The target is a DUF4254 domain-containing protein from Streptosporangiaceae.

Target sequence: MIPTTEQIGTFDLDTWHLVPTEANPEDHEHGGWAIAGGDDDEYDLFIEIADAEYPRTVAEFVLAAVQQHATRLRLGAAADDALAARERLLADECDAVLINESSPRRVMDLIGRIGQLATELAGARPPVHNTERMVRMYDQVAEITAIALAWMEAICAHHDVPRRQAL

Starting binder sequence: SDLSEGFSKEEKSVANKVNEMTFDEALEAAGQTDNAISILILAGHLNKIGEPEQEKAIARVFKKLFRVAGLDSKILDPLENQ

Computed backbone of the complex, before any changes:
Amino acid sequence: MIPTTEQIGTFDLDTWHLVPTEANPEDHEHGGWAIAGGDDDEYDLFIEIADAEYPRTVAEFVLAAVQQHATRLRLGAAADDALAARERLLADECDAVLINESSPRRVMDLIGRIGQLATELAGARPPVHNTERMVRMYDQVAEITAIALAWMEAICAHHDVPRRQAL
Amino acid sequence: SDLSEGFSKEEKSVANKVNEMTFDEALEAAGQTDNAISILILAGHLNKIGEPEQEKAIARVFKKLFRVAGLDSKILDPLENQ
């Protein structure tokens, strides 16, 4: 099962942390560790590692795995947006752009998009709650990423660059 | 709190006006400043609104930007010399 970014994005993994499970240390038979979400005095999530020989190590492993997976899901959504921008870019240009044949144009396209981003950053606009401004900036960055991806593909297509798996 | 913090008065002024500039106005403005961020803002607008026959003029502005920023502008020579 692979939950969507929307399903995962409703809980705040940045607050997850390790806590000892013995709230009363007078029980000397059991130490434990848990993953807690929220504040230490008001948890909204509690996952206890019981009966493990090394409960802290297990809790650390599980927490790291969840945080790594959530990071992957957030990046996947951004990558999907960048891929959609790349598809629009290629549909508009219709050229198989080689780095040597069109790199001056791609340099101008990248720098031009950075200029538009600079316009958004430097403009002294009344705060419109910044949402529309952030959306425009996000879209500009997605388009910059699309140009970069197309350039990487052109390099790989014409220069037999080793892929990450060959490492 | 202010995203424009750290930009100069000139850079802010250009950013606030650039989207209302015509191609010729932005081209003239880019020729009259040596501020790298101002030229970058103007170059982005020129590249966005420019027609294909104006690519040579746009390339000149980008070459100026590279020179002011201390970068080698030779990669853009083919676009200027076409």

All structures and effects described here are model predictions, and none has been tested by experiment.

## Mutant 1

The binder edits Asn47→Ile, Phe62→Gln and Leu79→Tyr are predicted to weaken binding. Originally, Asn47 hydrogen-bonds to target Arg105, while Phe62 and Leu79 share a hydrophobic patch around target Met108. The mutant cannot be placed reliably, but losing a hydrogen bond and adding polarity over that patch are plausible costs. The starting design remains the template, the best design so far, on which the next edits are made.

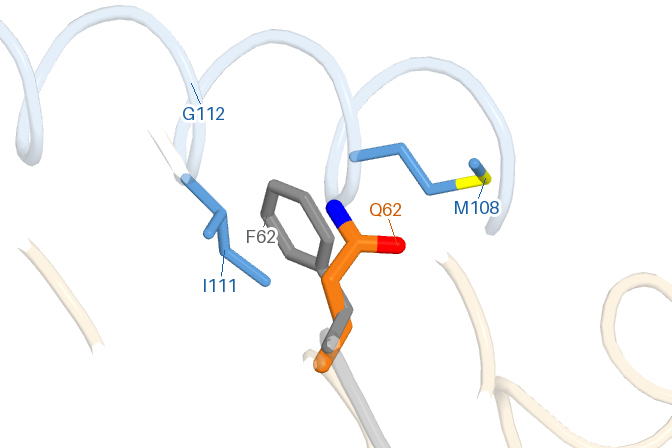
Phe62→Gln, with the old side chain in gray, the new one in orange, and target Met108, Ile111 and Gly112 in blue. Only one of the repeated predictions is pictured each time, with dashes for its possible hydrogen bonds; the text counts only contacts that most of the models share.

## Mutant 2

With Asn16→Gln and Ile41→Met, predicted binding is stronger. Asn16 hydrogen-bonds to the backbone of target Ala124, whereas the longer Gln16 bonds to Arg125. Met41 keeps isoleucine's contacts with target Ala118 and Thr119. Elsewhere, binder Ser4 gains a hydrogen bond to the target's Ala124 backbone, binder Ala15 reaches target Thr119, and binder Leu3 trades target Arg133 for Ala124. Either edit could be responsible, and both enter the template.

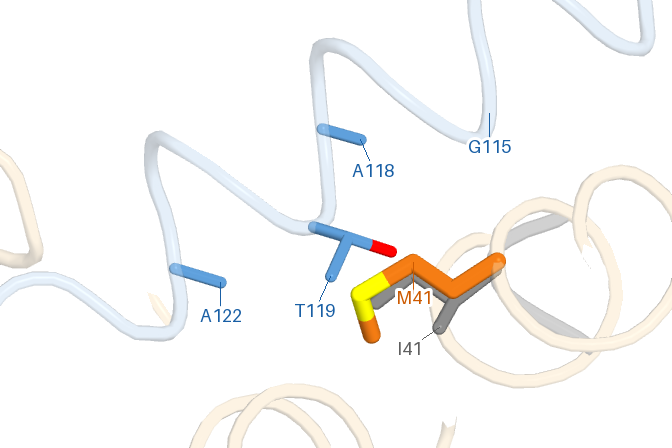
Ile41→Met beside target Gly115, Ala118, Thr119 and Ala122.

## Mutant 3

Combining Phe7→Tyr and Leu40→Lys is expected to give a much weaker binder. In the template, Phe7 rests on target Leu121 and Ala122, and Leu40 covers target Gly115. No dependable bound structure emerges. Glycine offers no side chain to pair with a charge, so burying lysine against it may be costly.

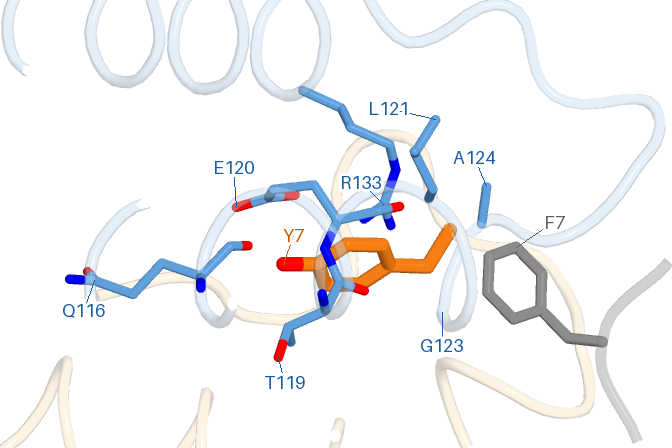
Phe7→Tyr laid onto the template's pose, near target Thr119, Leu121 and Ala124.

## Mutant 4

Gln16→Ser, Met41→Ile and Ala59→Val together come out behind in the prediction. The short Ser16 loses the hydrogen bond to target Arg125, which may explain the decline, while Ile41 retains methionine's partners. Val59 packs against target Met108, which alanine only grazes, but binder Ile58 loses its own contact there.

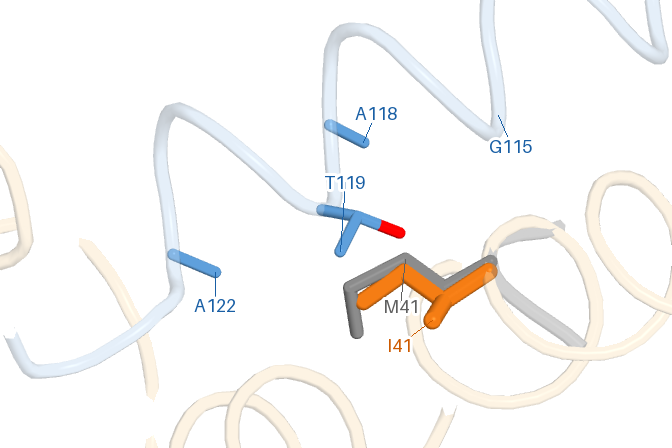
Met41→Ile beside target Gly115, Ala118, Thr119 and Ala122.

## Mutant 5

Gly44→Ile, Glu55→Asp and Phe66→Val are predicted to weaken binding greatly. The mutant's placement is uncertain, so the clues come from the template. Gly44 lies near target Gly112 and Gln116, where a branched side chain may not fit. The other edits shorten side chains, possibly straining Glu55's salt bridge to target Arg105 and removing Phe66's contact with target Ile111.

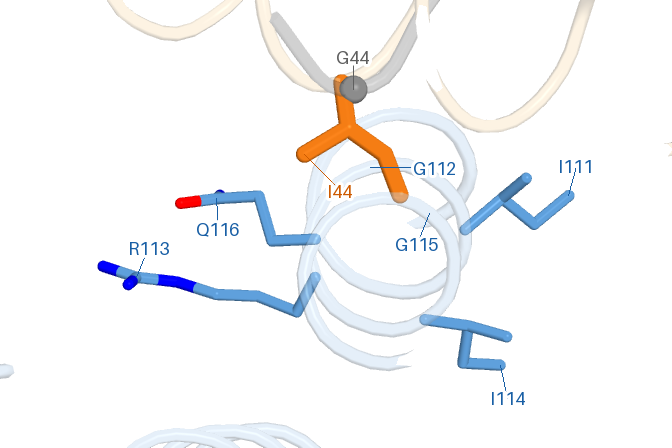
Gly44→Ile laid onto the template's pose, near target Gly112, Gly115 and Gln116.

## Mutant 6

Met41→Ile, Asn47→His and Phe62→Ile leave predicted binding about unchanged. Ile41 keeps the same partners. The template's Asn47 hydrogen-bonds to target Arg105 and Asp109; histidine keeps only the latter bond but adds packing against target Met108 and Gly112. The smaller Ile62 still meets target Met108 and Ile111 but gives up Gly112. Gains and losses may cancel, and the template stays.

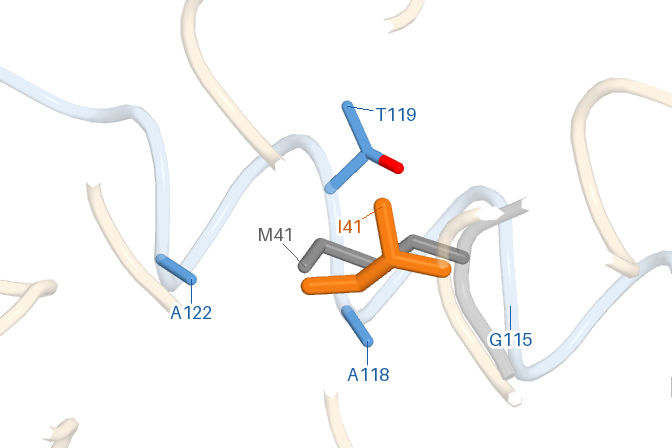
Met41→Ile with target Gly115, Ala118, Thr119 and Ala122.

## Mutant 7

The mutant carrying Phe7→Tyr, Lys48→Arg and Ile75→Leu is expected to be a weaker binder. Tyr7 still lies on target Leu121 and Ala122, Arg48 still meets target Gln116, and Leu75 makes fuller contact with target Pro104 and Val107. These contacts do not explain the decline.

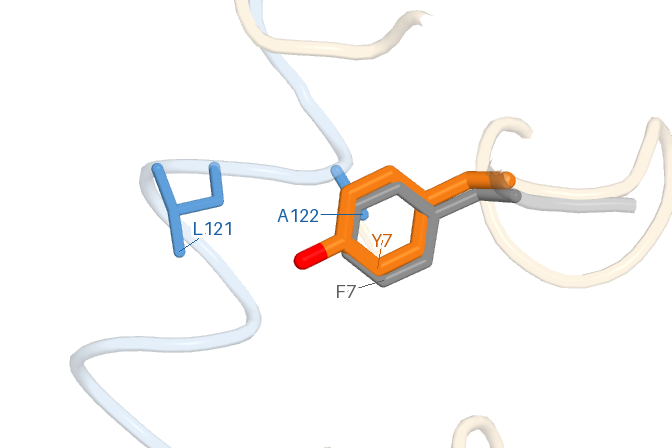
Phe7→Tyr beside target Leu121 and Ala122.

## Mutant 8

Asp2→Asn, Phe62→Tyr and Leu76→Phe are predicted to strengthen binding. Tyr62 keeps an aromatic ring on target Met108 and Ile111 and adds hydrogen bonds to the target backbone at Met108 and Gly112. Glycine leaves the backbone accessible, which may suit the new hydroxyl. The larger Phe76 extends from target Met108 to Val107, while Asn2 largely withdraws from target Pro126. No edit can be credited alone, and all three join the template.

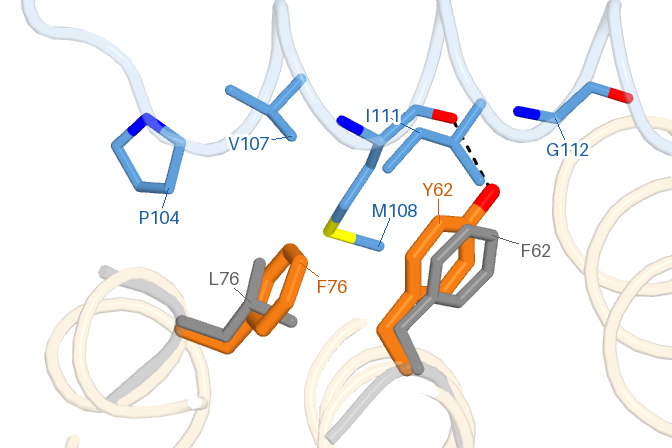
Phe62→Tyr and Leu76→Phe with target Pro104, Val107, Met108, Ile111 and Gly112.

## Mutant 9

With Asn2→Asp, Leu40→Tyr and Asn47→Tyr, predicted binding is far weaker. The model finds no convincing bound arrangement. Asp2 is tolerated in earlier templates, so suspicion falls on the tyrosines. One may be too bulky for leucine's place over target Gly115, and the other may disrupt asparagine's hydrogen bonds to target Arg105 and Asp109.

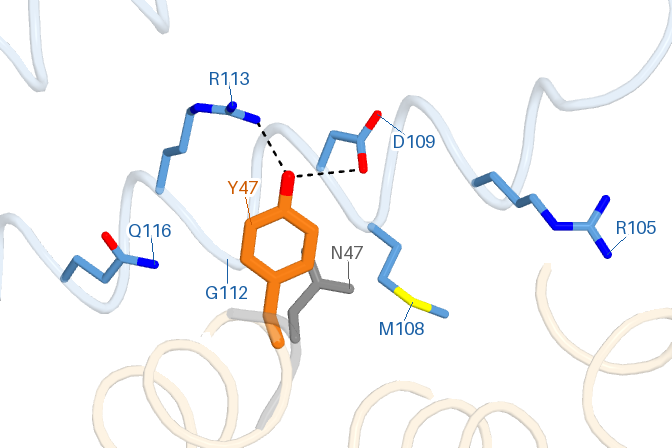
Asn47→Tyr near target Arg105, Met108, Asp109 and Gly112.

## Mutant 10

Ser13→Glu, Ala59→Val and Ile75→Met come out ahead in the prediction. Binder position 13 makes no lasting target contact before or after. Val59 builds up contact with target Met108, and Met75 stays on target Pro104 and Val107. Nearby, binder Phe76 trades target Val107 for Pro104, and binder Leu79 trades target Met108 for Arg105. This repacking may outweigh binder Gln16 loosening from target Arg125. All three edits pass into the template, though Val59's presence in mutant 4 shows that it guarantees no gain.

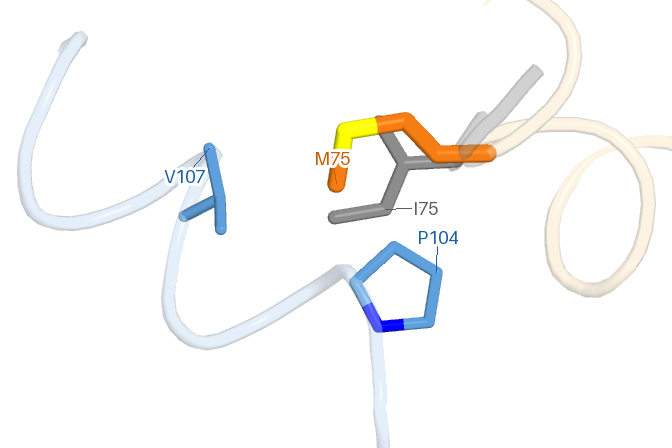
Ile75→Met beside target Pro104 and Val107.

## Mutant 11

Met41→Glu, Glu55→Tyr and Phe76→Trp are expected to make a far weaker binder. Without a reliable complex, the causes are conjecture. Glu41 brings a charge to methionine's place against target Ala118 and Thr119, Tyr55 cannot form the salt bridge to target Arg105, and Trp76 may crowd target Pro104 and Met108.

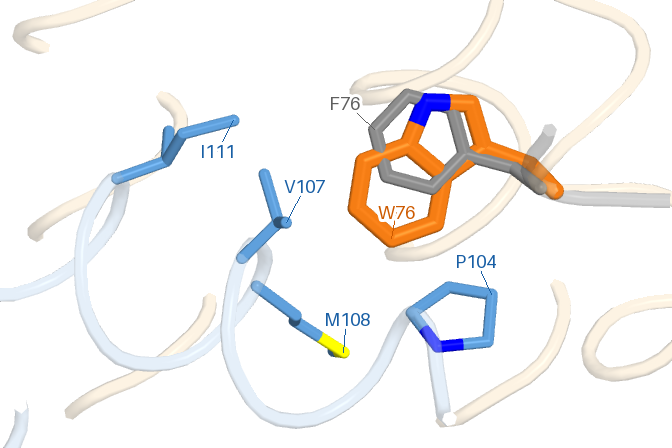
Phe76→Trp with target Pro104, Val107, Met108 and Ile111.

## Mutant 12

After Ser4→Glu, Val18→Ala and Gly44→Glu, predicted binding is much weaker. The new contacts cannot be trusted. In the template, Ser4 hydrogen-bonds to the target backbone at Leu121 and Ala124, a close fit that glutamate may disturb. Ala18 may fall short of valine's partner, target Thr119, and Glu44 adds bulk and charge near target Gly112 and Gln116.

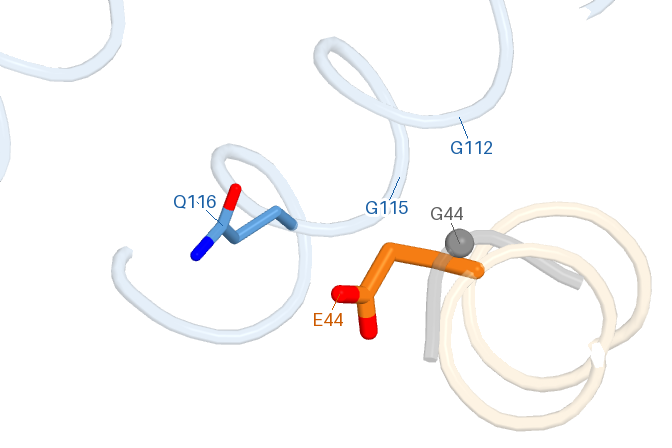
Gly44→Glu near target Gly112, Gly115 and Gln116.

## Mutant 13

Gln16→Ser, Tyr62→Phe and Met75→Ile come out far behind in the prediction. Phe62 still packs against target Met108 and Ile111 but loses the hydrogen bonds to the target backbone. Ile75 only brushes target Pro104 and Val107, and Ser16 loses glutamine's already faint contacts. Binder Phe76 and Leu79 also lose target Pro104 and Arg105, respectively. Alongside mutant 8, this suggests that the tyrosine hydroxyl matters, though neither mutant isolates it.

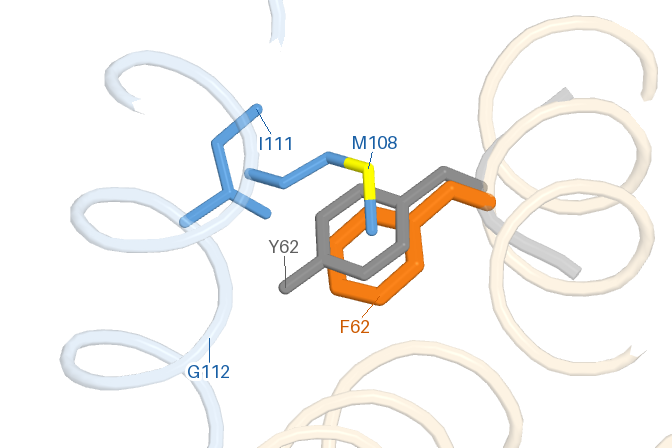
Tyr62→Phe beside target Met108, Ile111 and Gly112.

## Mutant 14

Gln16→Met, Leu40→Glu and Tyr62→Leu are predicted to weaken binding sharply. The binding mode is unresolved. Gln16 has little contact left to lose, so the likelier costs are a buried charge over target Gly115 and the loss of tyrosine's ring and hydrogen bonds around target Met108 and Gly112.

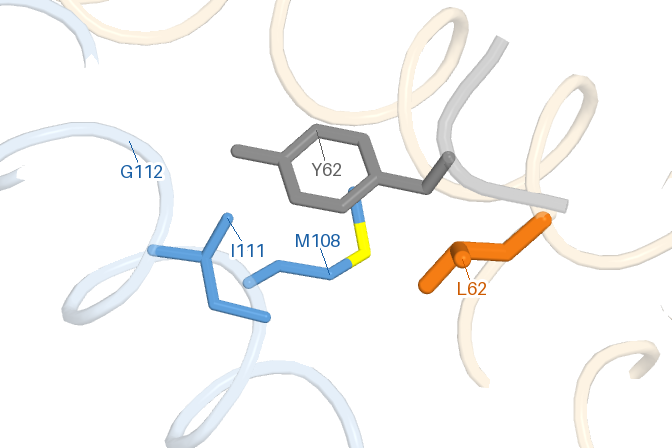
Tyr62→Leu laid onto the template's pose, with target Met108, Ile111 and Gly112.

## Mutant 15

With Glu11→Leu, Leu40→Ile and Glu55→Val, the design is expected to be a much weaker binder. Leu11, like glutamate, only skims target Ala122. Ile40 meets target Ile111 instead of Gly115, and Val55 loses the salt bridge to target Arg105. Binder Leu3 and Ser4 also lose contacts, including the backbone hydrogen bond to target Leu121. New packing by binder Leu65 and Phe66 apparently cannot compensate.

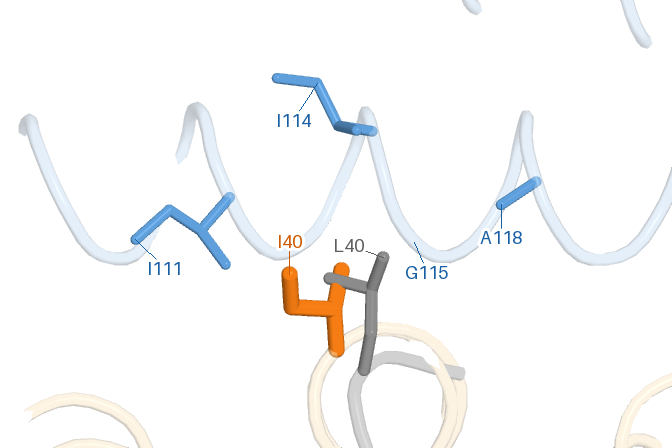
Leu40→Ile with target Ile111, Ile114, Gly115 and Ala118.

## Mutant 16

Ser4→Phe, Tyr62→Glu and Phe76→Glu make predicted binding far weaker. No credible complex is found. Carboxylates replace the aromatic rings on the hydrophobic patch around target Met108, where shedding their water is probably expensive. Phe4 may also upset serine's close fit against the target backbone.

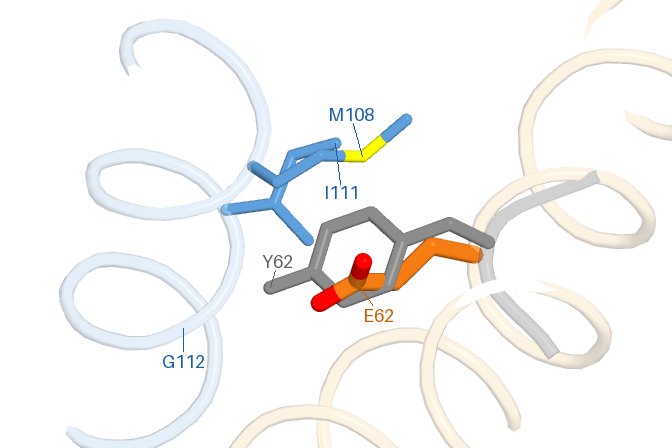
Tyr62→Glu beside target Met108, Ile111 and Gly112.

## Mutant 17

The combination of Ser4→Phe, Ala15→Tyr and Leu79→Tyr comes out far behind in the prediction. Its position on the target is uncertain, but crowding is a reasonable guess. The small Ser4 and Ala15 both sit against target Ala122, Leu79 lies against target Pro104 and Arg105, and each gives way to a large ring.

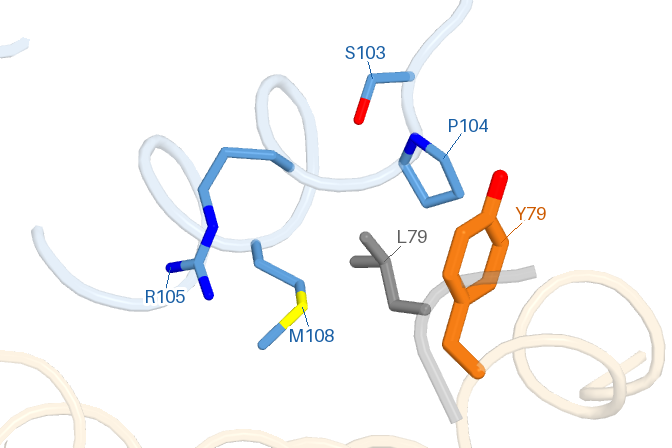
Leu79→Tyr laid onto the template's pose, near target Pro104, Arg105 and Met108.

## Mutant 18

Leu3→Ile, Tyr62→Leu and Leu79→Val are predicted to weaken binding greatly. Again the mutant cannot be placed with confidence. Leu62 has no hydroxyl to offer the target backbone. The β-branched replacements may also fit poorly where Leu3 meets target Leu121, Ala124 and Met134, and where Leu79 meets target Pro104 and Arg105.

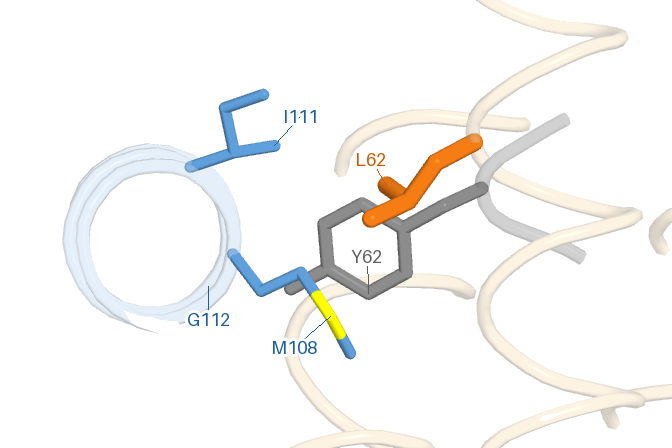
Tyr62→Leu beside target Met108, Ile111 and Gly112.

## What the target wants

The best design is mutant 10, which is expected to be a far stronger binder than the starting design. It carries Asp2→Asn, Ser13→Glu, Asn16→Gln, Ile41→Met, Ala59→Val, Phe62→Tyr, Ile75→Met and Leu76→Phe, and its interface is predicted with confidence.

Final binder sequence: SNLSEGFSKEEKEVAQKVNEMTFDEALEAAGQTDNAISILMLAGHLNKIGEPEQEKAIVRVYKKLFRVAGLDSKMFDPLENQ

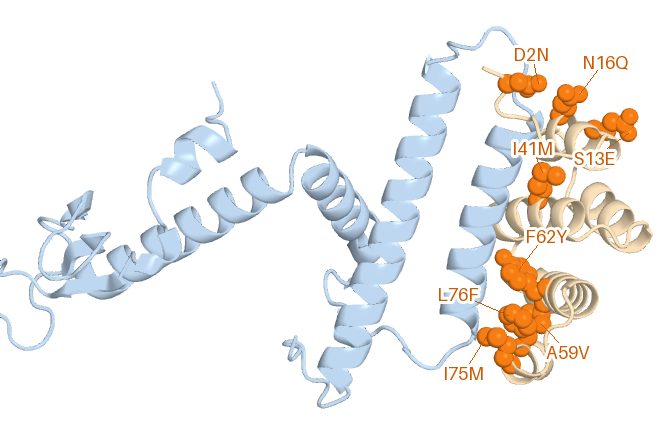
The final complex, with the target in pale blue, the binder in pale orange, and side chains that differ from the start as orange spheres.

Every mutant combines edits, so preferences at single positions are inferences. The predictions favor hydrophobic cover for target Pro104, Val107, Met108 and Ile111, supplied by binder Val59, Tyr62, Phe66, Met75, Phe76 and Leu79. Tyr62 appears especially well suited because it both packs and hydrogen-bonds to the target backbone. Beside this patch, target Arg105 and Asp109 call for polar partners: glutamate at binder position 55 and a hydrogen-bonding residue, asparagine or perhaps histidine, at 47.

Further along, the predictions favor binder Leu40 over target Gly115 and a nonpolar side chain such as Met41 against target Ala118 and Thr119. Binder Leu3, Phe7, Ala15 and Val18 add nonpolar packing around the end of that target helix, while binder Ser4 hydrogen-bonds to the target backbone.

The changes to avoid in the binder are those that accompany large predicted losses: replacing Leu40 or Glu55, even conservatively, enlarging Ser4 or Gly44, giving up Tyr62, and putting charges at packing positions such as 41 and 76.